User: How does this minibinder sit on its target, a Roadblock/LC7 domain-containing protein from Nitrosopumilaceae?

Target: MSQHPNETKVFNKKCDLLLKEPHVRFVGVINNMGRQIAGGYKKTITPLVDEEDHKISLEHALEIMITKDLDDSLGSIDSIVTRRKKVTMITIPMEKFSLLISTERKADAEKVIKKASKLFDLE

Starting design: SQAARDLAAATKDGKKVRAEIQNLIRDIEEKLDPKDPLAKRLKNTAKVLLMYINQALGSGDAKLIRIVIDVLAPKVKEVARQAAELEAAQN

Predicted complex (target, then binder):
Amino acid sequence: MSQHPNETKVFNKKCDLLLKEPHVRFVGVINNMGRQIAGGYKKTITPLVDEEDHKISLEHALEIMITKDLDDSLGSIDSIVTRRKKVTMITIPMEKFSLLISTERKADAEKVIKKASKLFDLE
Amino acid sequence: SQAARDLAAATKDGKKVRAEIQNLIRDIEEKLDPKDPLAKRLKNTAKVLLMYINQALGSGDAKLIRIVIDVLAPKVKEVARQAAELEAAQN
Repeated sequence: MSQHPNETKVFNKKCDLLLKEPHVRFVGVINNMGRQIAGGYKKTITPLVDEEDHKISLEHALEIMITKDLDDSLGSIDSIVTRRKKVTMITIPMEKFSLLISTERKADAEKVIKKASKLFDLE
Repeated sequence: SQAARDLAAATKDGKKVRAEIQNLIRDIEEKLDPKDPLAKRLKNTAKVLLMYINQALGSGDAKLIRIVIDVLAPKVKEVARQAAELEAAQN
């Protein structure tokens, strides 16, 4: 059973809404093999090359899977925030997918996470 | 065709990585204390890596196989390094 086309359209609309948040650069819905199924960069942003984006997405999906053995003790992951010198990256696990968000460093990561959680019904 | 050669080469390399992960899991099970929390975590990590390389190999997609190999290779090395350090610490 492959991904349903209506699901992708709903995800794309939600990604578009989140991209309207100030300083958000990229919003993508990523499957467990790191493939982006919805979303993209804000139109004003030059994206990474496709293979590097896929490798980054796969690395994040893999990290979520590797740490699942801690869920019984610590609860499941709500979000991961990586603050790089030039960008902030946010990963929010979902049931079948992960939400990957890239922002400028000055963005309020907690505000972005809260809006993302509401848009994607994650609480 | 070039596509067929690319898939064959990627599959061969992917199977080598799978064998490395399988050997690593076996080494962890044989050489490390199964009650040690770090040993448990290293085995869990290796099993997740095995799941990913198996999914890639089952895809029939040479590009996907290559991407998965590239991402997994340094992680396999790191698990192996930590397993060796833990084994040494037990002595």

Model: Its second and third helices lie against a helical stretch of the target, covering the target's Leu58, Leu62, Met65 and Ile66 and a neighbouring loop residue, Met33. Charged pairs flank this nonpolar patch. All structures and binding effects here are computed, not measured, and may be mistaken.

User: The first step changes the binder with p.Asp70Tyr. What happens?

Model: Asp70, in helix 3, forms a salt bridge with the target's Lys55. The change is predicted to be neutral. Tyrosine still rests against that lysine, so the bridge seems dispensable. The starting design remains the working design.

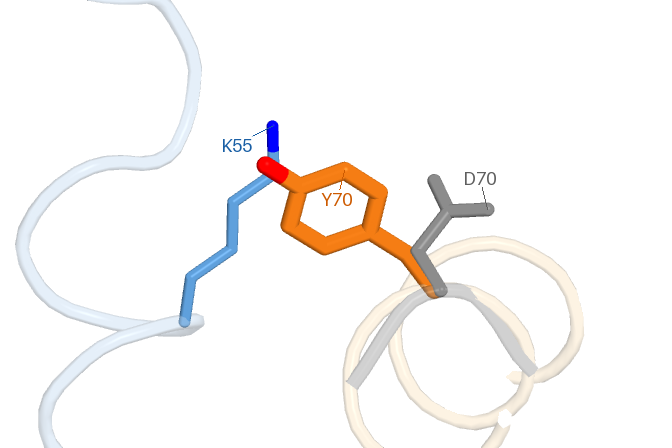
The p.Asp70Tyr change beside the target's Lys55, with the old side chain gray, the new one orange and target residues blue. These views use one predicted model apiece and draw its polar contacts as dashes; the text follows the consensus of the predictions, so the two can differ.

User: What about p.Val71Asn?

Model: Val71, in helix 3, nestles against the target's Lys55, Leu58 and Glu59. Predicted affinity falls sharply, and no reliable binding arrangement emerges. A polar amide probably suits this partly buried spot poorly.

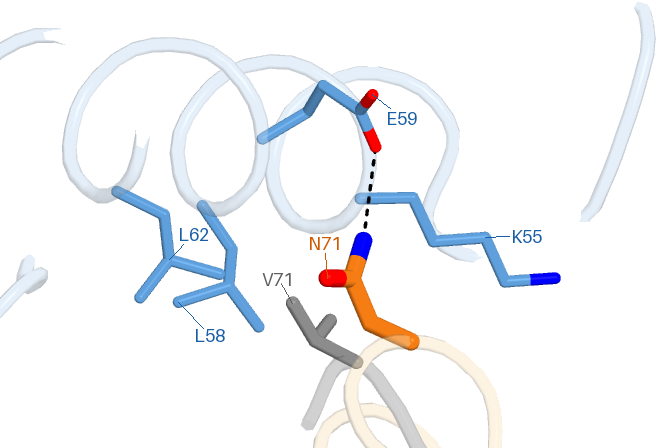
The p.Val71Asn change with the target's Lys55, Leu58, Glu59 and Leu62.

User: And p.Asn44Lys?

Model: Asn44, in helix 2, hydrogen-bonds to the backbone of the target's Ile66 and touches its Asp69. The variant comes out behind in the prediction. Lysine only grazes the target's Met65 and Ile66, and the salt bridge from the binder's Arg41 to the target's Asp69 disappears. The short amide seems better placed to anchor this edge.

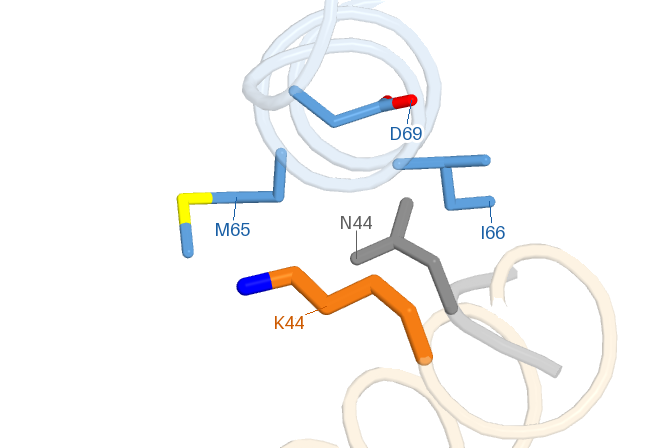
The p.Asn44Lys change with the target's Met65, Ile66 and Asp69.

User: How does p.Val71Ala fare?

Model: This shortens the valine lying against the target's Lys55, Leu58 and Glu59. It underperforms in silico. Of those partners, alanine reaches only Leu58, probably leaving space unfilled.

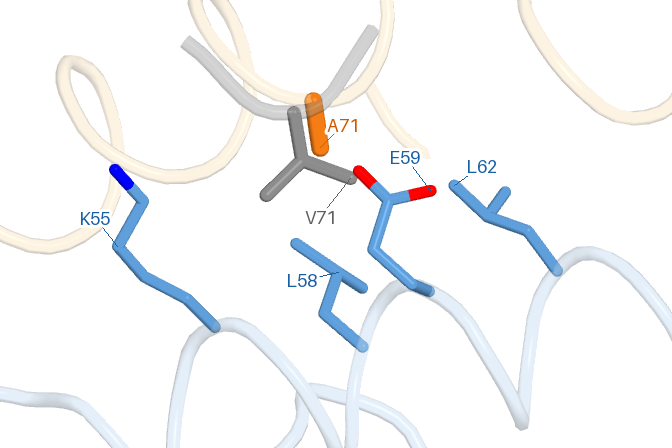
The p.Val71Ala change with the target's Lys55, Leu58, Glu59 and Leu62.

User: What does p.Leu49Ile do?

Model: Leu49, in helix 2, presses on the target's Leu62. The predicted effect is strongly negative. Isoleucine hardly reaches that leucine, and contacts shift elsewhere, with the binder's Val68 leaving the target's Leu58. Branching next to the backbone likely gives the wrong shape, despite the identical mass.

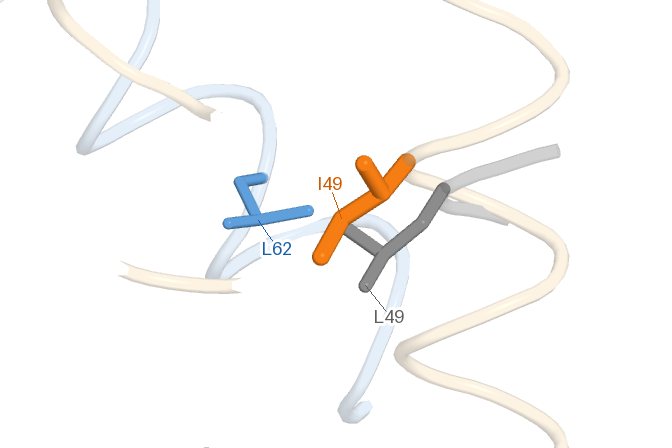
The p.Leu49Ile change beside the target's Leu62.

User: Next is p.Tyr52His.

Model: Tyr52, in helix 2, spans the target's Met33, Leu58, Leu62 and Met65 and hydrogen-bonds to the backbone of its Asn32. Histidine comes out far behind in the prediction, with no dependable placement of the binder. Its smaller, more polar ring presumably cannot cover this greasy surface.

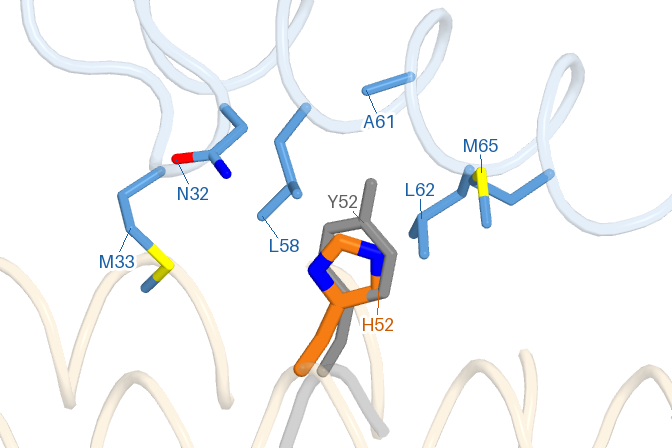
The p.Tyr52His change with the target's Asn32, Met33, Leu58, Ala61, Leu62 and Met65.

User: And p.Val68Gln?

Model: Val68, in helix 3, sits on the target's Leu58. The change is predicted to be highly deleterious. Glutamine keeps that contact, but the binder's Tyr52 and Gln55 both lose the target's Met33. A longer, polar side chain may disturb the packing around it.

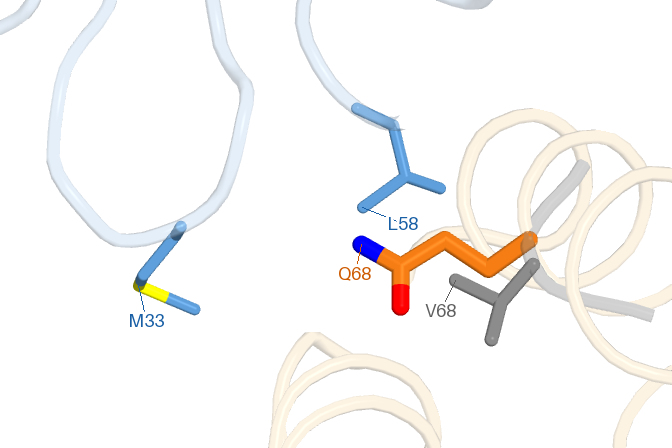
The p.Val68Gln change with the target's Met33 and Leu58.

User: What comes of p.Gln55Ile?

Model: The binder's Gln55, in helix 2, leans on the target's Met33. Predicted affinity drops steeply, and the complex cannot be modelled with confidence. Even beside methionine, a nonpolar residue need not help, and stiff, branched isoleucine may fit worse than a flexible chain.

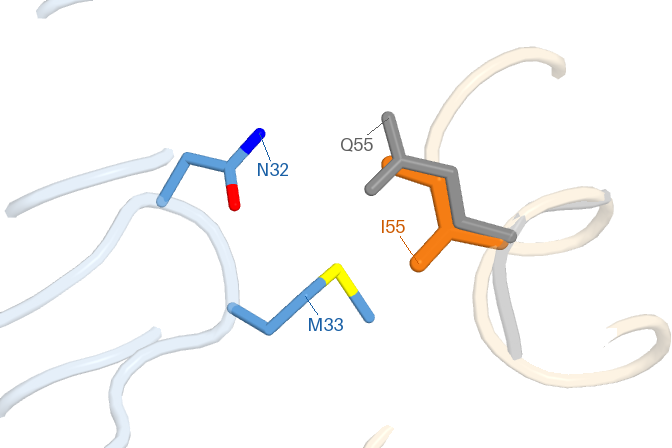
The p.Gln55Ile change, overlaid on the earlier design's pose, with the target's Asn32 and Met33.

User: How about p.Ala73Lys?

Model: Ala73, in helix 3, has no lasting contact with the target. The variant comes out ahead in the prediction and becomes the working design. Lysine makes no lasting contact either, so the interface does not explain the gain.

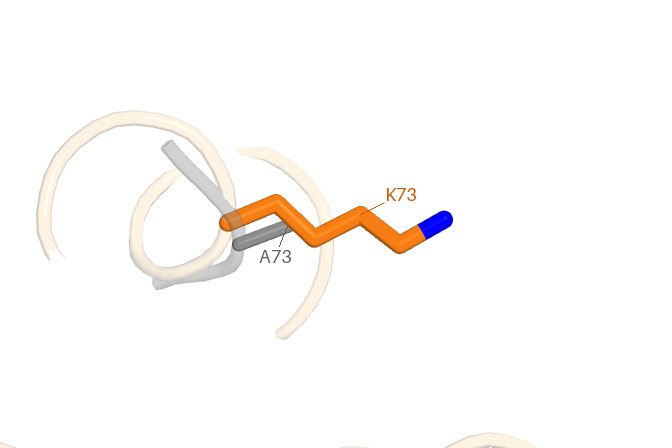
The p.Ala73Lys change, with no target residue near enough to draw.

User: On that background, what does p.Leu49Glu do?

Model: It replaces the leucine resting on the target's Leu62. The variant badly underperforms in silico and yields no trustworthy binding geometry. Burying a charge there is probably costly. With the isoleucine result, this suggests that both shape and nonpolar character matter.

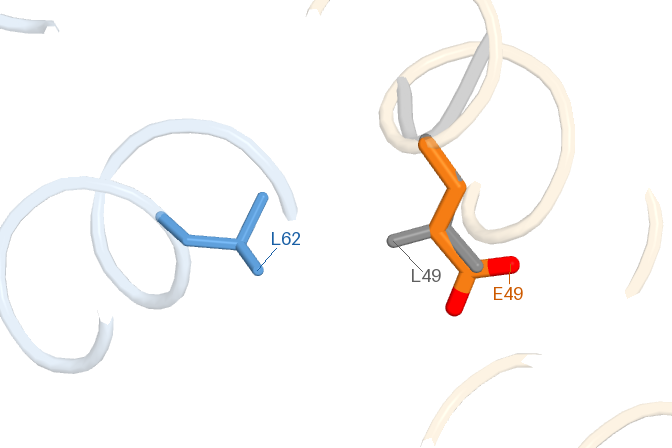
The p.Leu49Glu change, overlaid on the earlier design's pose, beside the target's Leu62.

User: And p.Gln55Glu?

Model: This gives a negative charge to the side chain leaning on the target's Met33. The predicted effect is positive, and the change joins p.Ala73Lys in the working design. Glutamate keeps the same contact and, unlike isoleucine, preserves glutamine's shape. Its charge might suit the target's Arg35 in that loop, but it forms no salt bridge, so this is conjecture.

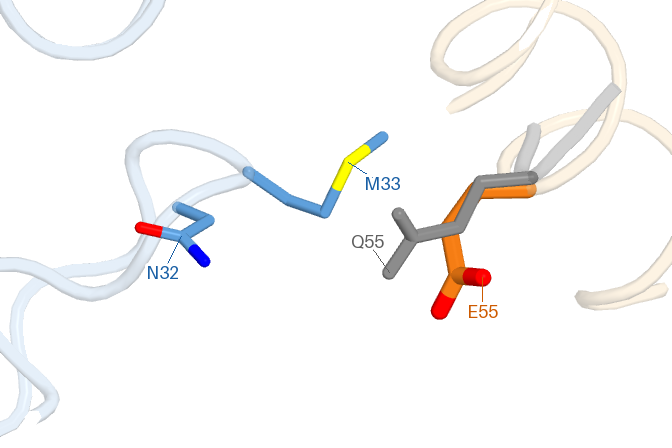
The p.Gln55Glu change with the target's Asn32 and Met33.

User: What about p.Ala56Ser?

Model: Ala56, in helix 2, just brushes the target's Met33. Predicted affinity holds about level, and the working design keeps alanine. Serine makes the same faint contact, so the added hydroxyl seems to matter little.

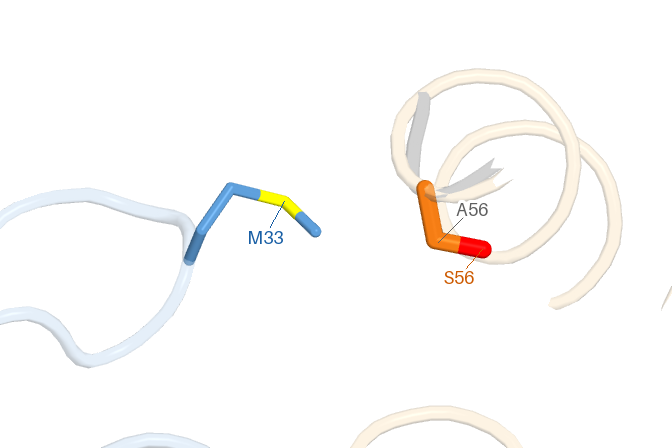
The p.Ala56Ser change beside the target's Met33.

User: How does p.Val71Gly turn out?

Model: It removes the side chain that meets the target's Lys55, Leu58 and Glu59. The result is far behind in the prediction. Glycine only skims the target's Leu58 and Glu59. New salt bridges appear elsewhere, but the binder's Arg41 and Asn44 lose contacts at the far edge. A cavity and a floppier helix could both contribute.

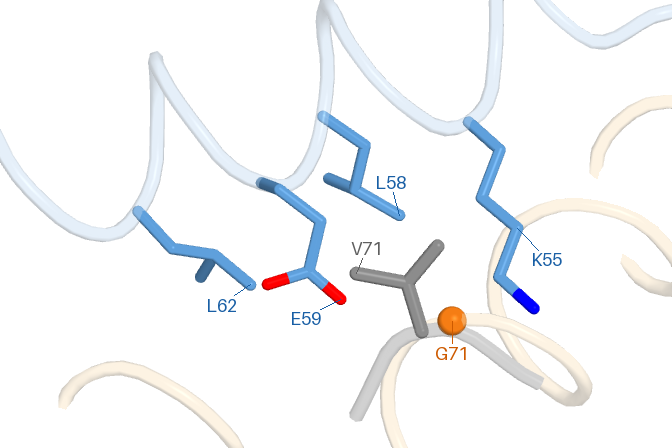
The p.Val71Gly change with the target's Lys55, Leu58, Glu59 and Leu62.

User: And p.Tyr52Phe?

Model: In the working design, Tyr52 covers the nonpolar patch and both touches and hydrogen-bonds to the target's Asn32. The change is predicted to be deleterious. Phenylalanine retains the target's Met33, Leu58, Leu62 and Met65 but loses its Asn32. The hydroxyl thus appears useful, while the large ring likely explains why this costs less than histidine.

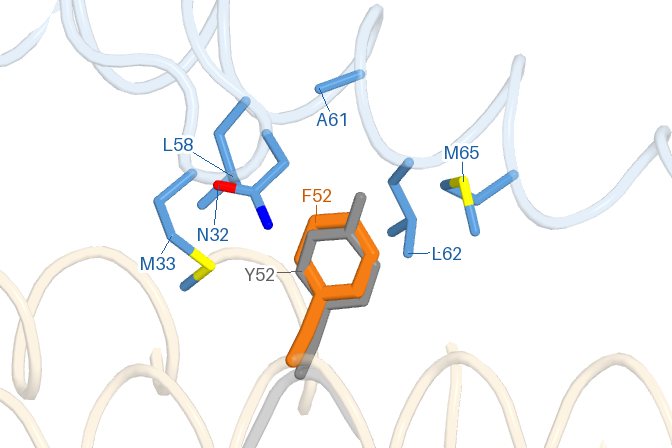
The p.Tyr52Phe change with the target's Asn32, Met33, Leu58, Ala61, Leu62 and Met65.

User: What happens with p.Leu64Tyr?

Model: Leu64, in helix 3, lies against the target's Met33. Predicted affinity falls a long way. Tyrosine keeps that contact, adds a hydrogen bond to the methionine's backbone and reaches the target's Arg35 and His54, while the binder's Tyr52 stops packing against the target's Asn32. The extra bulk may crowd the loop, though the contacts alone hardly explain so large a loss.

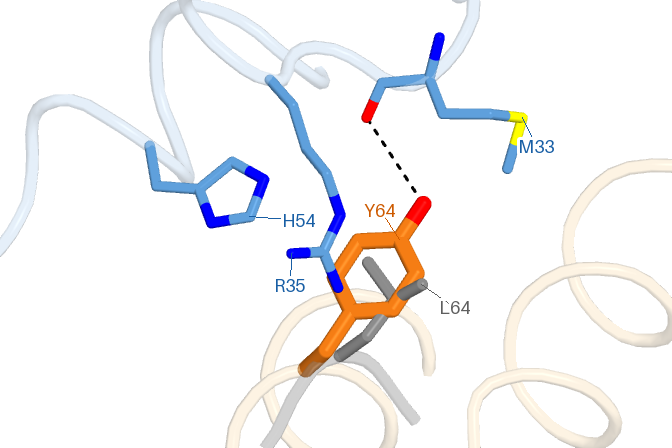
The p.Leu64Tyr change with the target's Met33, Arg35 and His54.

User: What about p.Lys73Glu?

Model: This reverses the charge of the binder's Lys73, which has no stable partner on the target. The predicted effect is negligible, and lysine stays. Glutamate finds no stable partner either, so the earlier gain probably does not depend on positive charge.

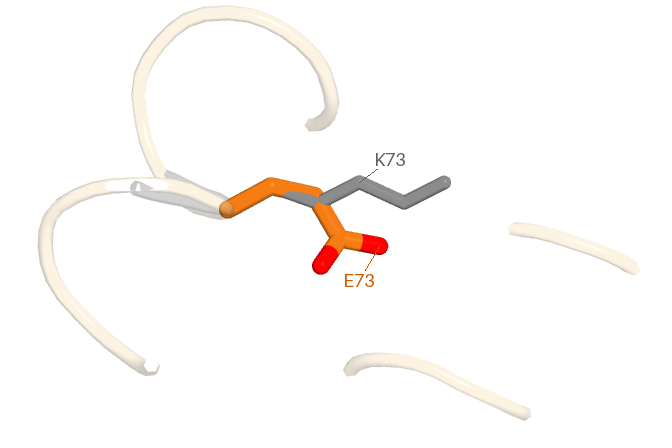
The p.Lys73Glu change, with no target residue near enough to draw.

User: And p.Val71Ile?

Model: It adds a carbon to the valine set against the target's Lys55, Leu58 and Glu59. The variant underperforms by a wide margin in silico. Isoleucine keeps those partners, but the binder's Val68 loses the target's Leu58, and its Tyr52 no longer packs against the target's Asn32. The larger side chain may wedge the surfaces apart.

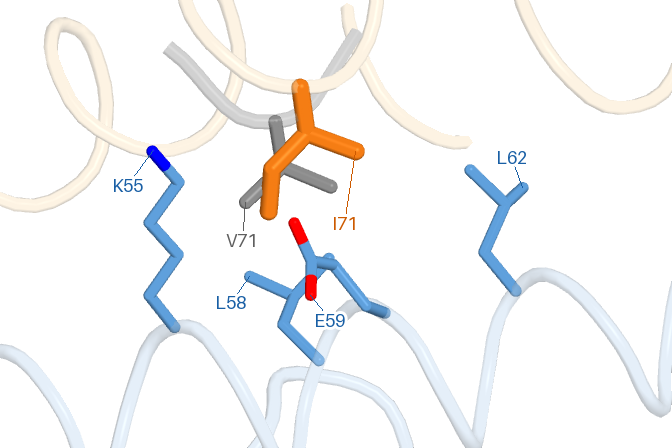
The p.Val71Ile change with the target's Lys55, Leu58, Glu59 and Leu62.

User: Which design is best overall?

Model: The one carrying p.Gln55Glu/p.Ala73Lys comes out far ahead of the start in the prediction, with a confidently modelled interface. It also shows a salt bridge from the binder's Asp61 to the target's Arg35 and a hydrogen bond from the binder's Asn44 to the target's Asp69.

Final design: SQAARDLAAATKDGKKVRAEIQNLIRDIEEKLDPKDPLAKRLKNTAKVLLMYINEALGSGDAKLIRIVIDVLKPKVKEVARQAAELEAAQN

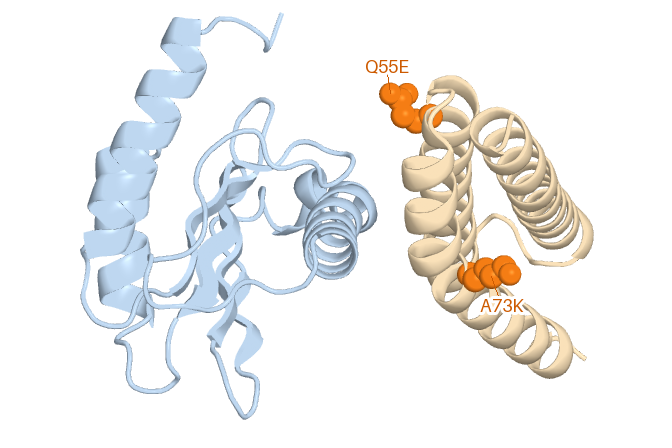
The whole final complex, with the target pale blue, the binder pale orange and side chains that differ from the start as orange spheres.

User: So what does this target want from a binder?

Model: The predictions favor closely fitted nonpolar side chains over the target's Met33, Leu58, Leu62 and Met65. On the binder, that means leucine at 49 and 64, valine at 68 and 71, and tyrosine at 52, whose hydroxyl reaches the backbone of the target's Asn32. Position 71 looks especially exacting, since smaller, larger and polar replacements all fall behind.

Around that core, they favor the binder's Asn44 for its backbone hydrogen bond, glutamate at 55, and lysine or glutamate at 73. Binder positions 56 and 70 tolerate the replacements tried. What they disfavor is new polarity or charge in the core, shrinking its side chains, isoleucine at 49, 55 or 71, and extra bulk at 64, even when it brings more contacts.